The target is UPF0250 protein COA42_05480, from Gammaproteobacteria.

Target sequence: MSEQTPPKIEFPCPDYLIKSMGVATDDYKQAVLAVMDKHAPGYDLDKVTVKPSRNGRFISVTVFIVATGLPQLQAIFDDLKKHPSTKMVL

Starting nanobody, numbered sequentially along the chain: EVQLVESGGGLVQAGGSLGLSCSASGLTISSANNGWYRQAPGKQREFVARIDIDGTTNYADTVKGRFTISRDNAKNTVYLQMNSLKPEDTAVYYCSSRVGILSRYWGQGTLVTVSS

Predicted complex (target, then binder):
């Protein structure tokens, strides 16, 4: 057996957690979900959670997707970061 | 430069318990989403458990009630306590840390064998 380099992300990667934090507005959750509908259709709506920040100025939207490749993850990251209400994507 | 090193794997009888550890260097686990995945021979790597930055835990349905993920931020270490082990839990277990959507790291894996 040859020695392997450490693995990068293996695809498909099930239950890939994405946490997007943004300004606590009525529309921010829906903006995050629209990005997921575009790039990761079929994510589980029942696993979507929203938590407010300690001071209530932000919300954190958590979604679990099947990550299919680095281009998909890059597109998700780029679209989330473009949104003016996004503070951080994890 | 980032390293995740799993330990605690081995051979255990069905019904037994085993604790896994994942020591991290080059990253701070309190600033990451940390998890365990496993891969049995001939199968795809599957999710087992995760603990995210805020301490929220999630488990695969197949391990709920038997496995517990935890962390010790002072030791920069993530743990997986495995109880009531079944032969179906036999796999190589991988520690994973994700500090951003594109920055995921894996350990080399530790083998867990559950004999009947």
């Amino acid at each position: 057996m040859s020695e392997q380099t450490p693995p990068k992300i293996e695809f498909p990667c099930p239950d890939y957690l994405i946490k997007s934090m943004g300004v606590a507005t009525d529309d921010y959750k829906q903006a995050v979900l629209a990005v997921m509908d575009k790039h990761a259709p079929g994510y589980d709506l029942d696993k979507v959670t929203v938590k407010p920040s300690r001071n209530g100025r932000f919300i954190s939207v958590t979604v679990f997707i099947v990550a299919t490749g680095l281009p998909q993850l890059q597109a998700i990251f780029d679209d989330l970061k473009k949104h003016p209400s996004t503070k951080m994507v994890l | 430069e980032v390293q995740l090193v799993e330990s605690g794997g081995g051979l255990v009888q069905a019904g037994g318990s085993l604790g896994l550890s994942c020591s991290a260097s080059g990253l701070t686990i309190s600033s990451a989403n940390n998890g365990w995945y496993r891969q049995a021979p001939g199968k795809q790597r599957e999710f087992v458990a995760r603990i995210d930055i805020d301490g929220t835990t999630n488990y695969a349905d197949t391990v709920k009630g038997r496995f517990t993920i935890s962390r010790d931020n002072a030791k920069n270490t993530v743990y997986l306590q495995m109880n009531s082990l079944k032969p179906e839990d036999t796999a190589v277990y991988y520690c994973s840390s994700r500090v951003g959507i594109l920055s995921r790291y894996w350990g080399q894996g530790t083998l867990v064998t559950v004999s009947s």

Every structure here, and every gain, loss or lack of change in binding, is a computed estimate rather than a measurement.

Q: The starting nanobody is the first template, the best design so far. In its CDR3, G100 grazes target Y16 and L90, and L102 packs against target L73 and Q74. What does G100->D/L102->F do?

A: Predicted affinity falls, and the template stays. The mutant has no reliable pose, so there are no new contacts to explain the loss.

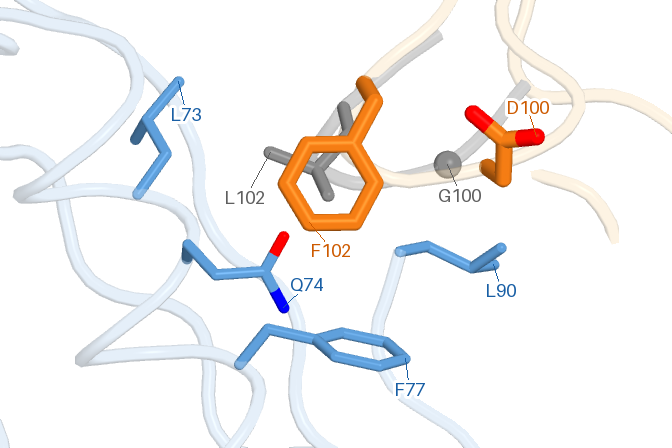
G100->D/L102->F near target L73, Q74, F77 and L90, with old side chains gray, new ones orange and target residues blue. The close-ups each come from a single predicted structure, whose polar contacts are dashed; the text follows the consensus of the predictions, so the two can differ.

Q: D54 in CDR2 forms a salt bridge with target K51. R98 in CDR3 rests on target Y16 and L17 and hydrogen-bonds to the backbone of L17 and L90. How does D54->W/R98->F fare?

A: It is expected to hurt, and is set aside. No dependable pose emerges, perhaps because the aromatic side chains cannot reproduce those polar interactions.

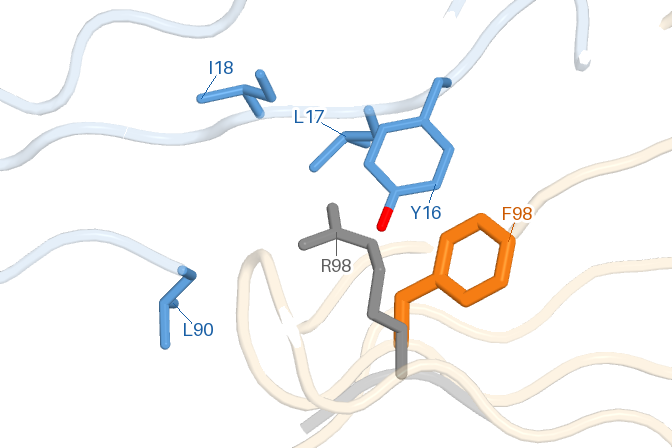
R98->F beside target Y16, L17, I18 and L90.

Q: R98 has those same contacts, while R104, also in CDR3, lies against target I9 and Y16. What follows from R98->Q/R104->K?

A: Predicted affinity rises sharply, and this mutant becomes the template. Q98 keeps the packing and the bond to target L17, giving up the one to L90, while K104 adds target C13. Binder N33 now meets target L17, and binder Y37 meets target C13 and P14. In CDR2, R50 leaves target L17, and D52 and T56 lose their links to target K19 and K51, respectively. Smaller polar side chains may let the nanobody settle better, though neither mutation is tested alone.

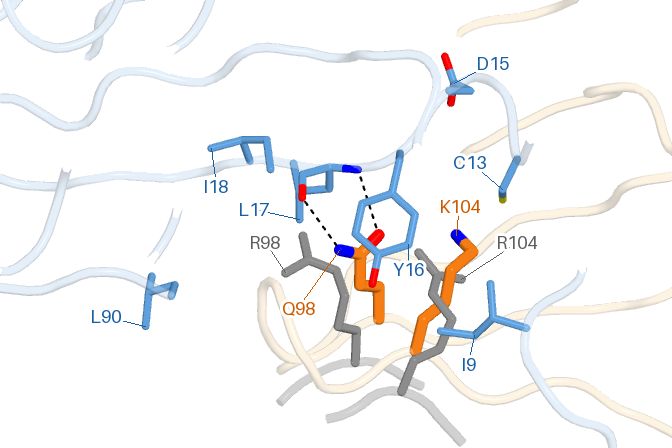
R98->Q/R104->K with target I9, C13, Y16, L17 and L90.

Q: Binder Q98 contacts target Y16 and L17, including a hydrogen bond, and binder K104 touches target I9, C13 and Y16. What about Q98->M/K104->Y?

A: The pair is predicted to weaken binding greatly, so Q98 and K104 stay. The pose is uncertain. Methionine cannot replace the amide's hydrogen bond, and tyrosine may fit poorly where a flexible chain lay.

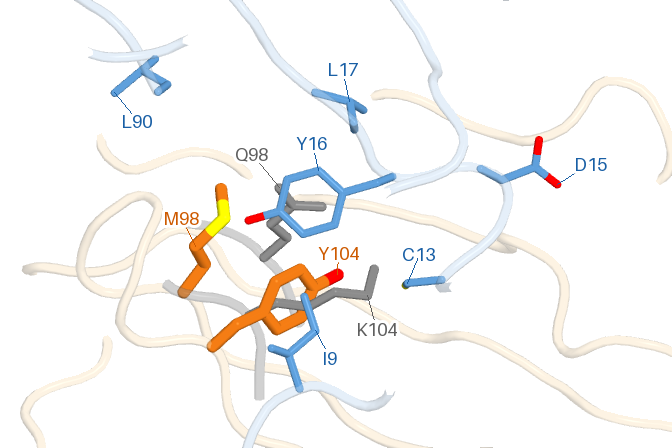
Q98->M/K104->Y near target I9, C13, Y16 and L17.

Q: In CDR2, D52 only brushes target F64, and D54 pairs with target K51. What is the effect of D52->F/D54->L?

A: Predicted affinity falls steeply, and the template holds. No convincing complex is modelled. Trading two acids for hydrophobic residues removes the salt bridge and probably suits this lysine-bearing surface poorly.

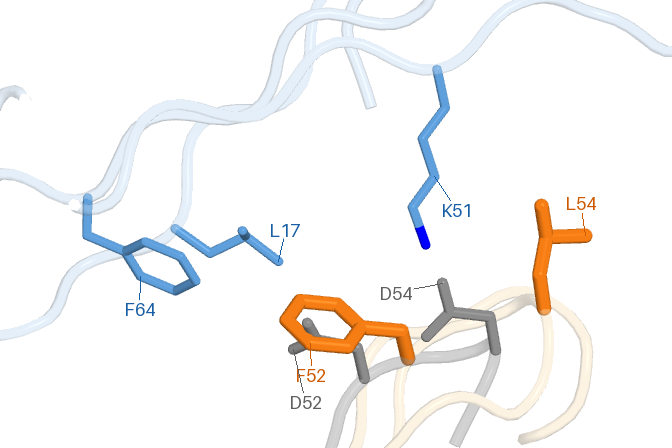
D52->F/D54->L beside target L17, K51 and F64.

Q: Binder G100 still skims target Y16 and L90, and binder L102 sits on target L73 and Q74. What does G100->D/L102->F do on the template carrying Q98 and K104?

A: This time it is predicted to strengthen binding, and both mutations carry forward. D100 packs against target L90, and F102 extends along the target helix to F77. Binder R45 loses its salt bridge to target E10, binder I101 leaves target I76, and binder K104 leaves target I9. The added packing may outweigh these losses. Since the same pair did worse earlier, its value apparently depends on the residues at 98 and 104.

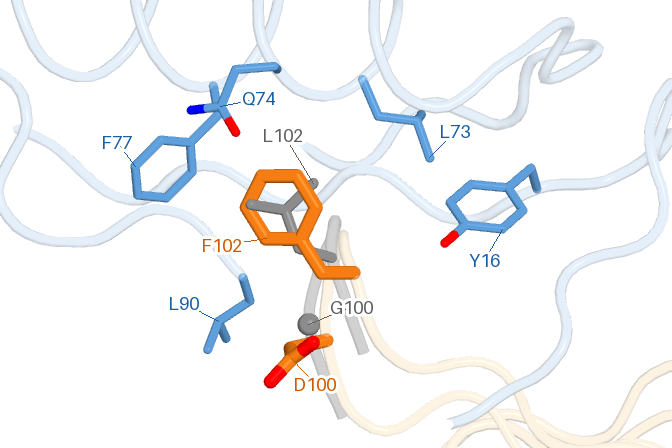
G100->D/L102->F against target L73, Q74, F77 and L90.

Q: In CDR3, I101 packs against target I18, F77 and L90, and its backbone hydrogen-bonds to target Y16. Binder Y105 rests on target P7. How does I101->F/Y105->I compare?

A: It is expected to hurt badly, and is dropped. F101 keeps those contacts and adds target L73, I76 and V89. However, I105 finds no lasting partner, and binder Y37 loses target C13 and P14. The larger ring may shift the nanobody, or the missing tyrosine may be to blame. Filling one site more fully need not improve the whole interface.

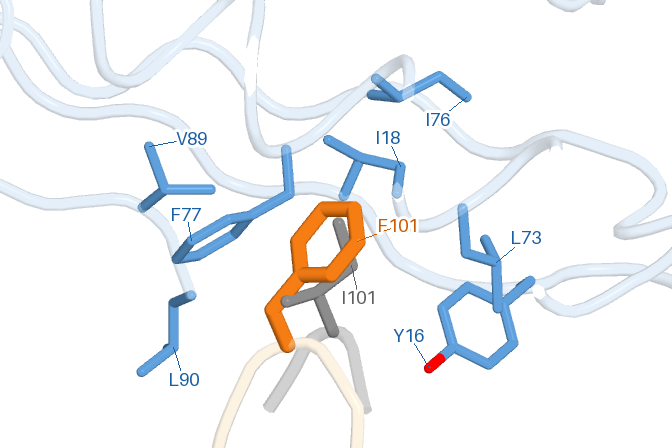
I101->F among target I18, L73, I76, F77, V89 and L90.

Q: N33 in CDR1 touches target L17, and binder K104 lies on target C13 and Y16. What comes of N33->T/K104->G?

A: There is a large fall in predicted affinity, leaving the template unchanged. T33 still touches target L17, while G104 trades its packing for a backbone hydrogen bond with target I9. Binder D52, T56 and I101 regain their earlier contacts, but binder R50 loses a salt bridge to target D15. Losing that bridge and the lysine's packing plausibly costs more than is gained.

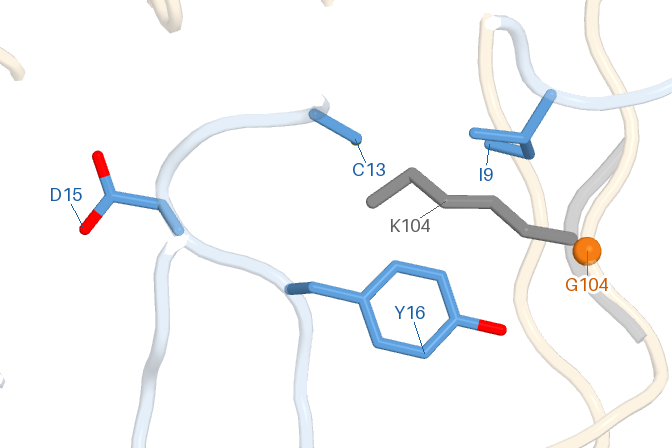
K104->G near target I9, C13, D15 and Y16.

Q: Binder N33 meets target L17, binder D54 bridges to target K51, and binder F102 covers target L73, Q74 and F77. What does N33->F/D54->S/F102->L do?

A: It is predicted to weaken binding substantially, and is not kept. F33 still meets target L17, but S54 has no stable contact and L102 falls short of target F77. Binder R45 and I101 recover target E10 and I76, respectively, which seems too little compensation.

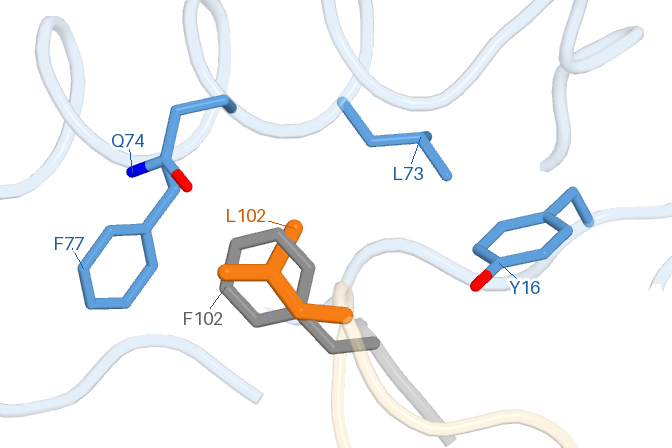
F102->L beside target Y16, L73, Q74 and F77.

Q: R50 in CDR2 packs against target D15 and F64 and forms a salt bridge with D15, while lying near the like-charged target K47. Binder D54 pairs with target K51. How does R50->W/D54->N turn out?

A: Predicted affinity falls a long way, so the template stands. The mutant cannot be placed with confidence. Removing two salt bridges likely outweighs any relief of repulsion from target K47.

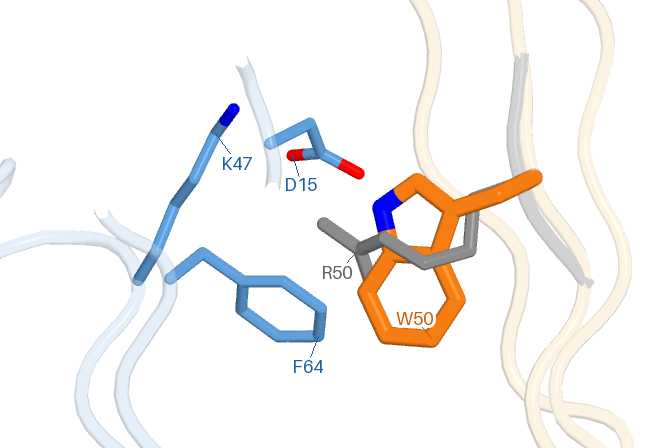
R50->W, overlaid on the template's pose, near target D15, K47 and F64.

Q: In CDR2, D52 lightly touches target F64, and T56 has no consistent target contact. What happens with D52->V/T56->W?

A: The mutations are expected to hurt considerably, and are discarded. No trustworthy pose results, and such sparse original contacts do not explain why.

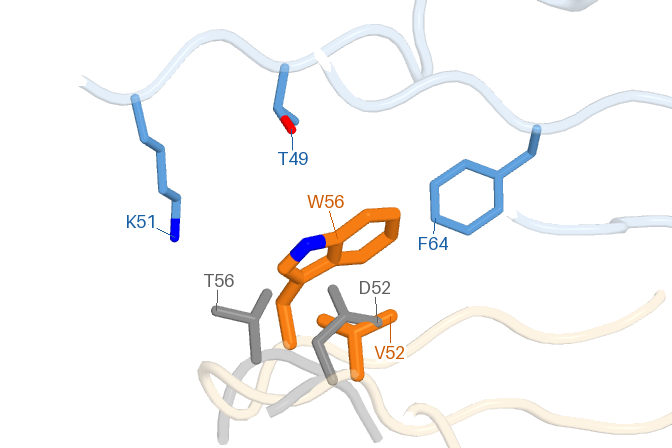
D52->V/T56->W near target T49, K51 and F64.

Q: Binder N33 rests on target L17, and binder F102 on target L73, Q74 and F77. What is the result of N33->R/F102->M?

A: Binding is predicted to weaken markedly, and the template remains. The pose is again unresolved. A long, charged arginine may sit badly beside the leucine, and methionine may cover the helix less well than a ring.

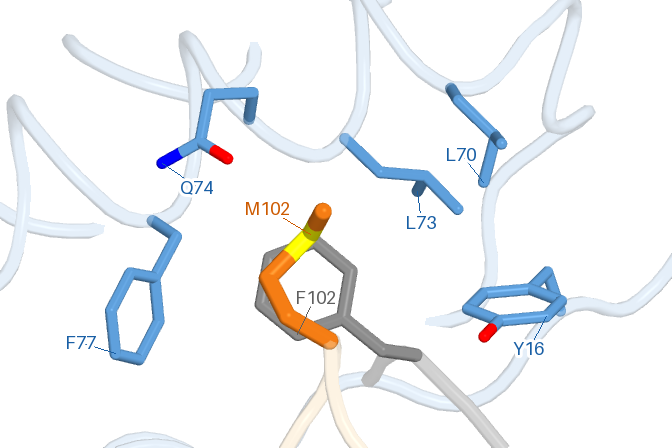
F102->M with target Y16, L70, L73, Q74 and F77.

Q: Binder R50 lies on target F64 and pairs with target D15, and binder D54 pairs with target K51. What about R50->H/D54->N?

A: Predicted affinity falls heavily, so neither mutation is kept. H50 retains only target F64, and N54 just grazes target K19 and K51. Binder D52, T56 and I101 regain their earlier contacts, but these apparently cannot replace the two original salt bridges.

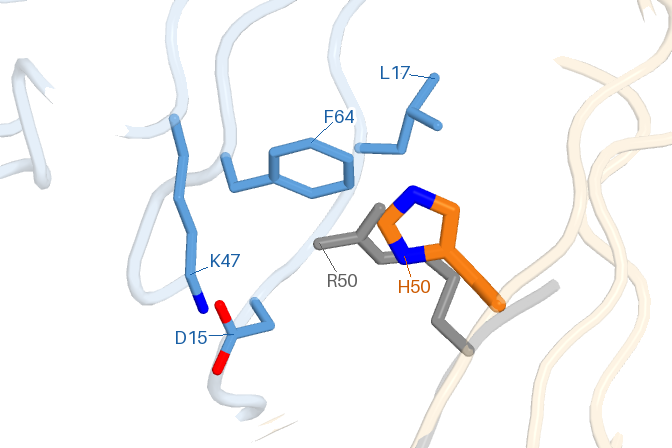
R50->H near target D15, L17, K47 and F64.

Q: In CDR3, S103 makes faint contact with target Y16, and K104 packs against target C13 and Y16. How does S103->F/K104->L fare?

A: It is expected to hurt a great deal, and the template is retained. With no reliable pose, the cause is unclear, though this stretch may prefer polar side chains.

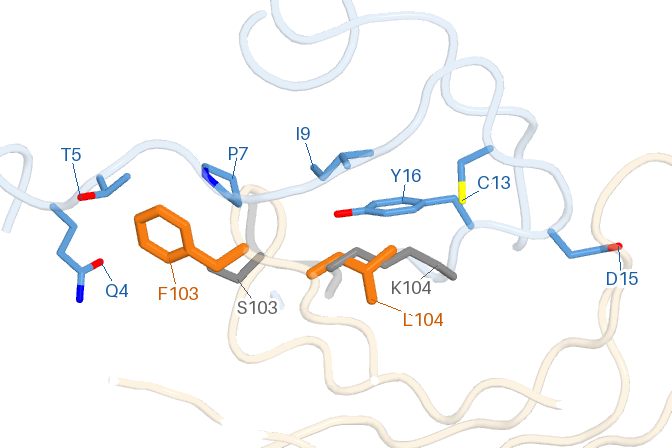
S103->F/K104->L near target P7, I9, C13 and Y16.

Q: Binder Q98 packs against target Y16 and hydrogen-bonds to the backbone of target L17. Binder I101 nestles among target I18, F77 and L90. What does Q98->F/I101->A do?

A: Predicted affinity falls sharply, and the mutant is set aside. Its placement is uncertain. Phenylalanine cannot make the side-chain hydrogen bond, and alanine probably leaves the hydrophobic site underfilled.

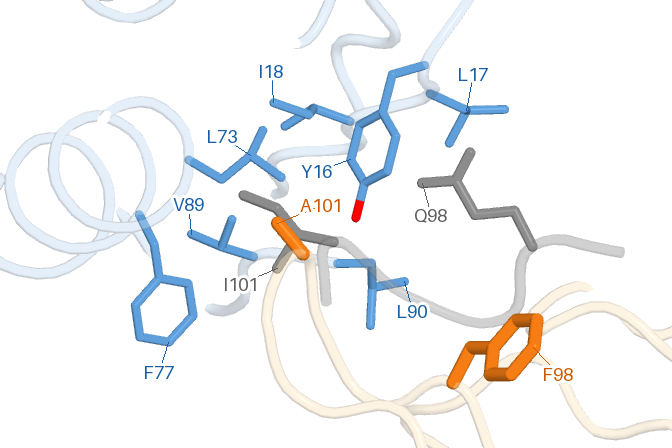
Q98->F/I101->A among target Y16, L17, I18, F77 and L90.

Q: In CDR2, D52 brushes target F64 and I53 has no lasting contact. In CDR3, S103 skims target Y16. What follows from D52->E/I53->T/S103->N?

A: The trio is expected to help, and becomes the template. E52 packs against target F64, T53 grazes target K19, and N103 grazes target P7 and Y16. Binder R45 regains its salt bridge with target E10, and binder K104 returns to target I9. Glutamate may add reach while keeping the charge, but no single mutation can be credited.

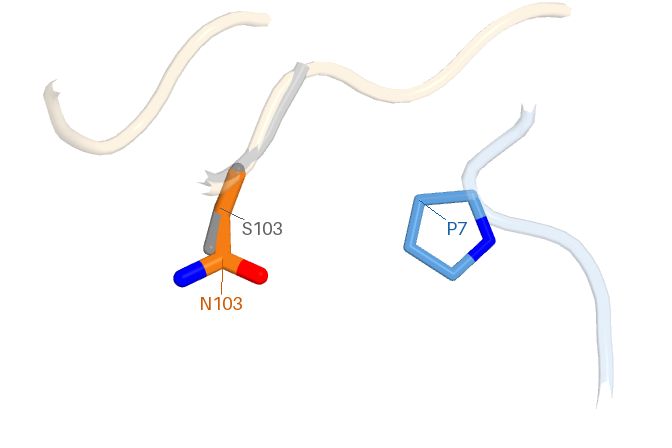
S103->N beside target P7.

The best design overall carries D52->E/I53->T/R98->Q/G100->D/L102->F/S103->N/R104->K. It has a confidently modelled interface and is predicted to bind far more strongly than the starting nanobody.

Final sequence: EVQLVESGGGLVQAGGSLGLSCSASGLTISSANNGWYRQAPGKQREFVARIETDGTTNYADTVKGRFTISRDNAKNTVYLQMNSLKPEDTAVYYCSSQVDIFNKYWGQGTLVTVSS

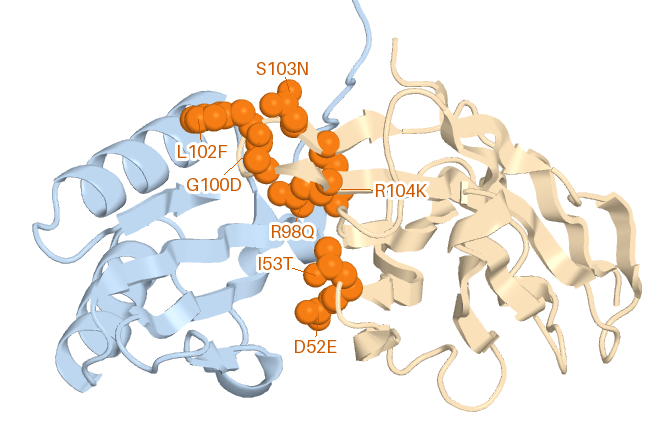
The final complex, with the target pale blue, the binder pale orange and side chains that differ from the start as orange spheres.

What does this target want from a binder? The predictions favor a CDR3 that combines fitted hydrophobic packing with polar neighbors. That means isoleucine at 101 against target I18, F77 and L90, and phenylalanine at 102 on the target helix. Around them, they favor glutamine at 98 bonding to the backbone of target L17, aspartate at 100 on target L90, and lysine at 104 across target I9, C13 and Y16.

They also favor complementary charges: binder R50 with target D15, binder D54 with target K51, and binder R45 with target E10, plus an acid at binder position 52. Binder aromatics Y37, F47, Y105 and W106 complete the interface along the target's P7 to D15 stretch.

The modelled results argue against neutralizing binder positions 50 and 54, resizing 101, or placing hydrophobic side chains at 52, 98 or 104. Because every mutant changes several residues, these preferences are best treated as combinations that depend on the template.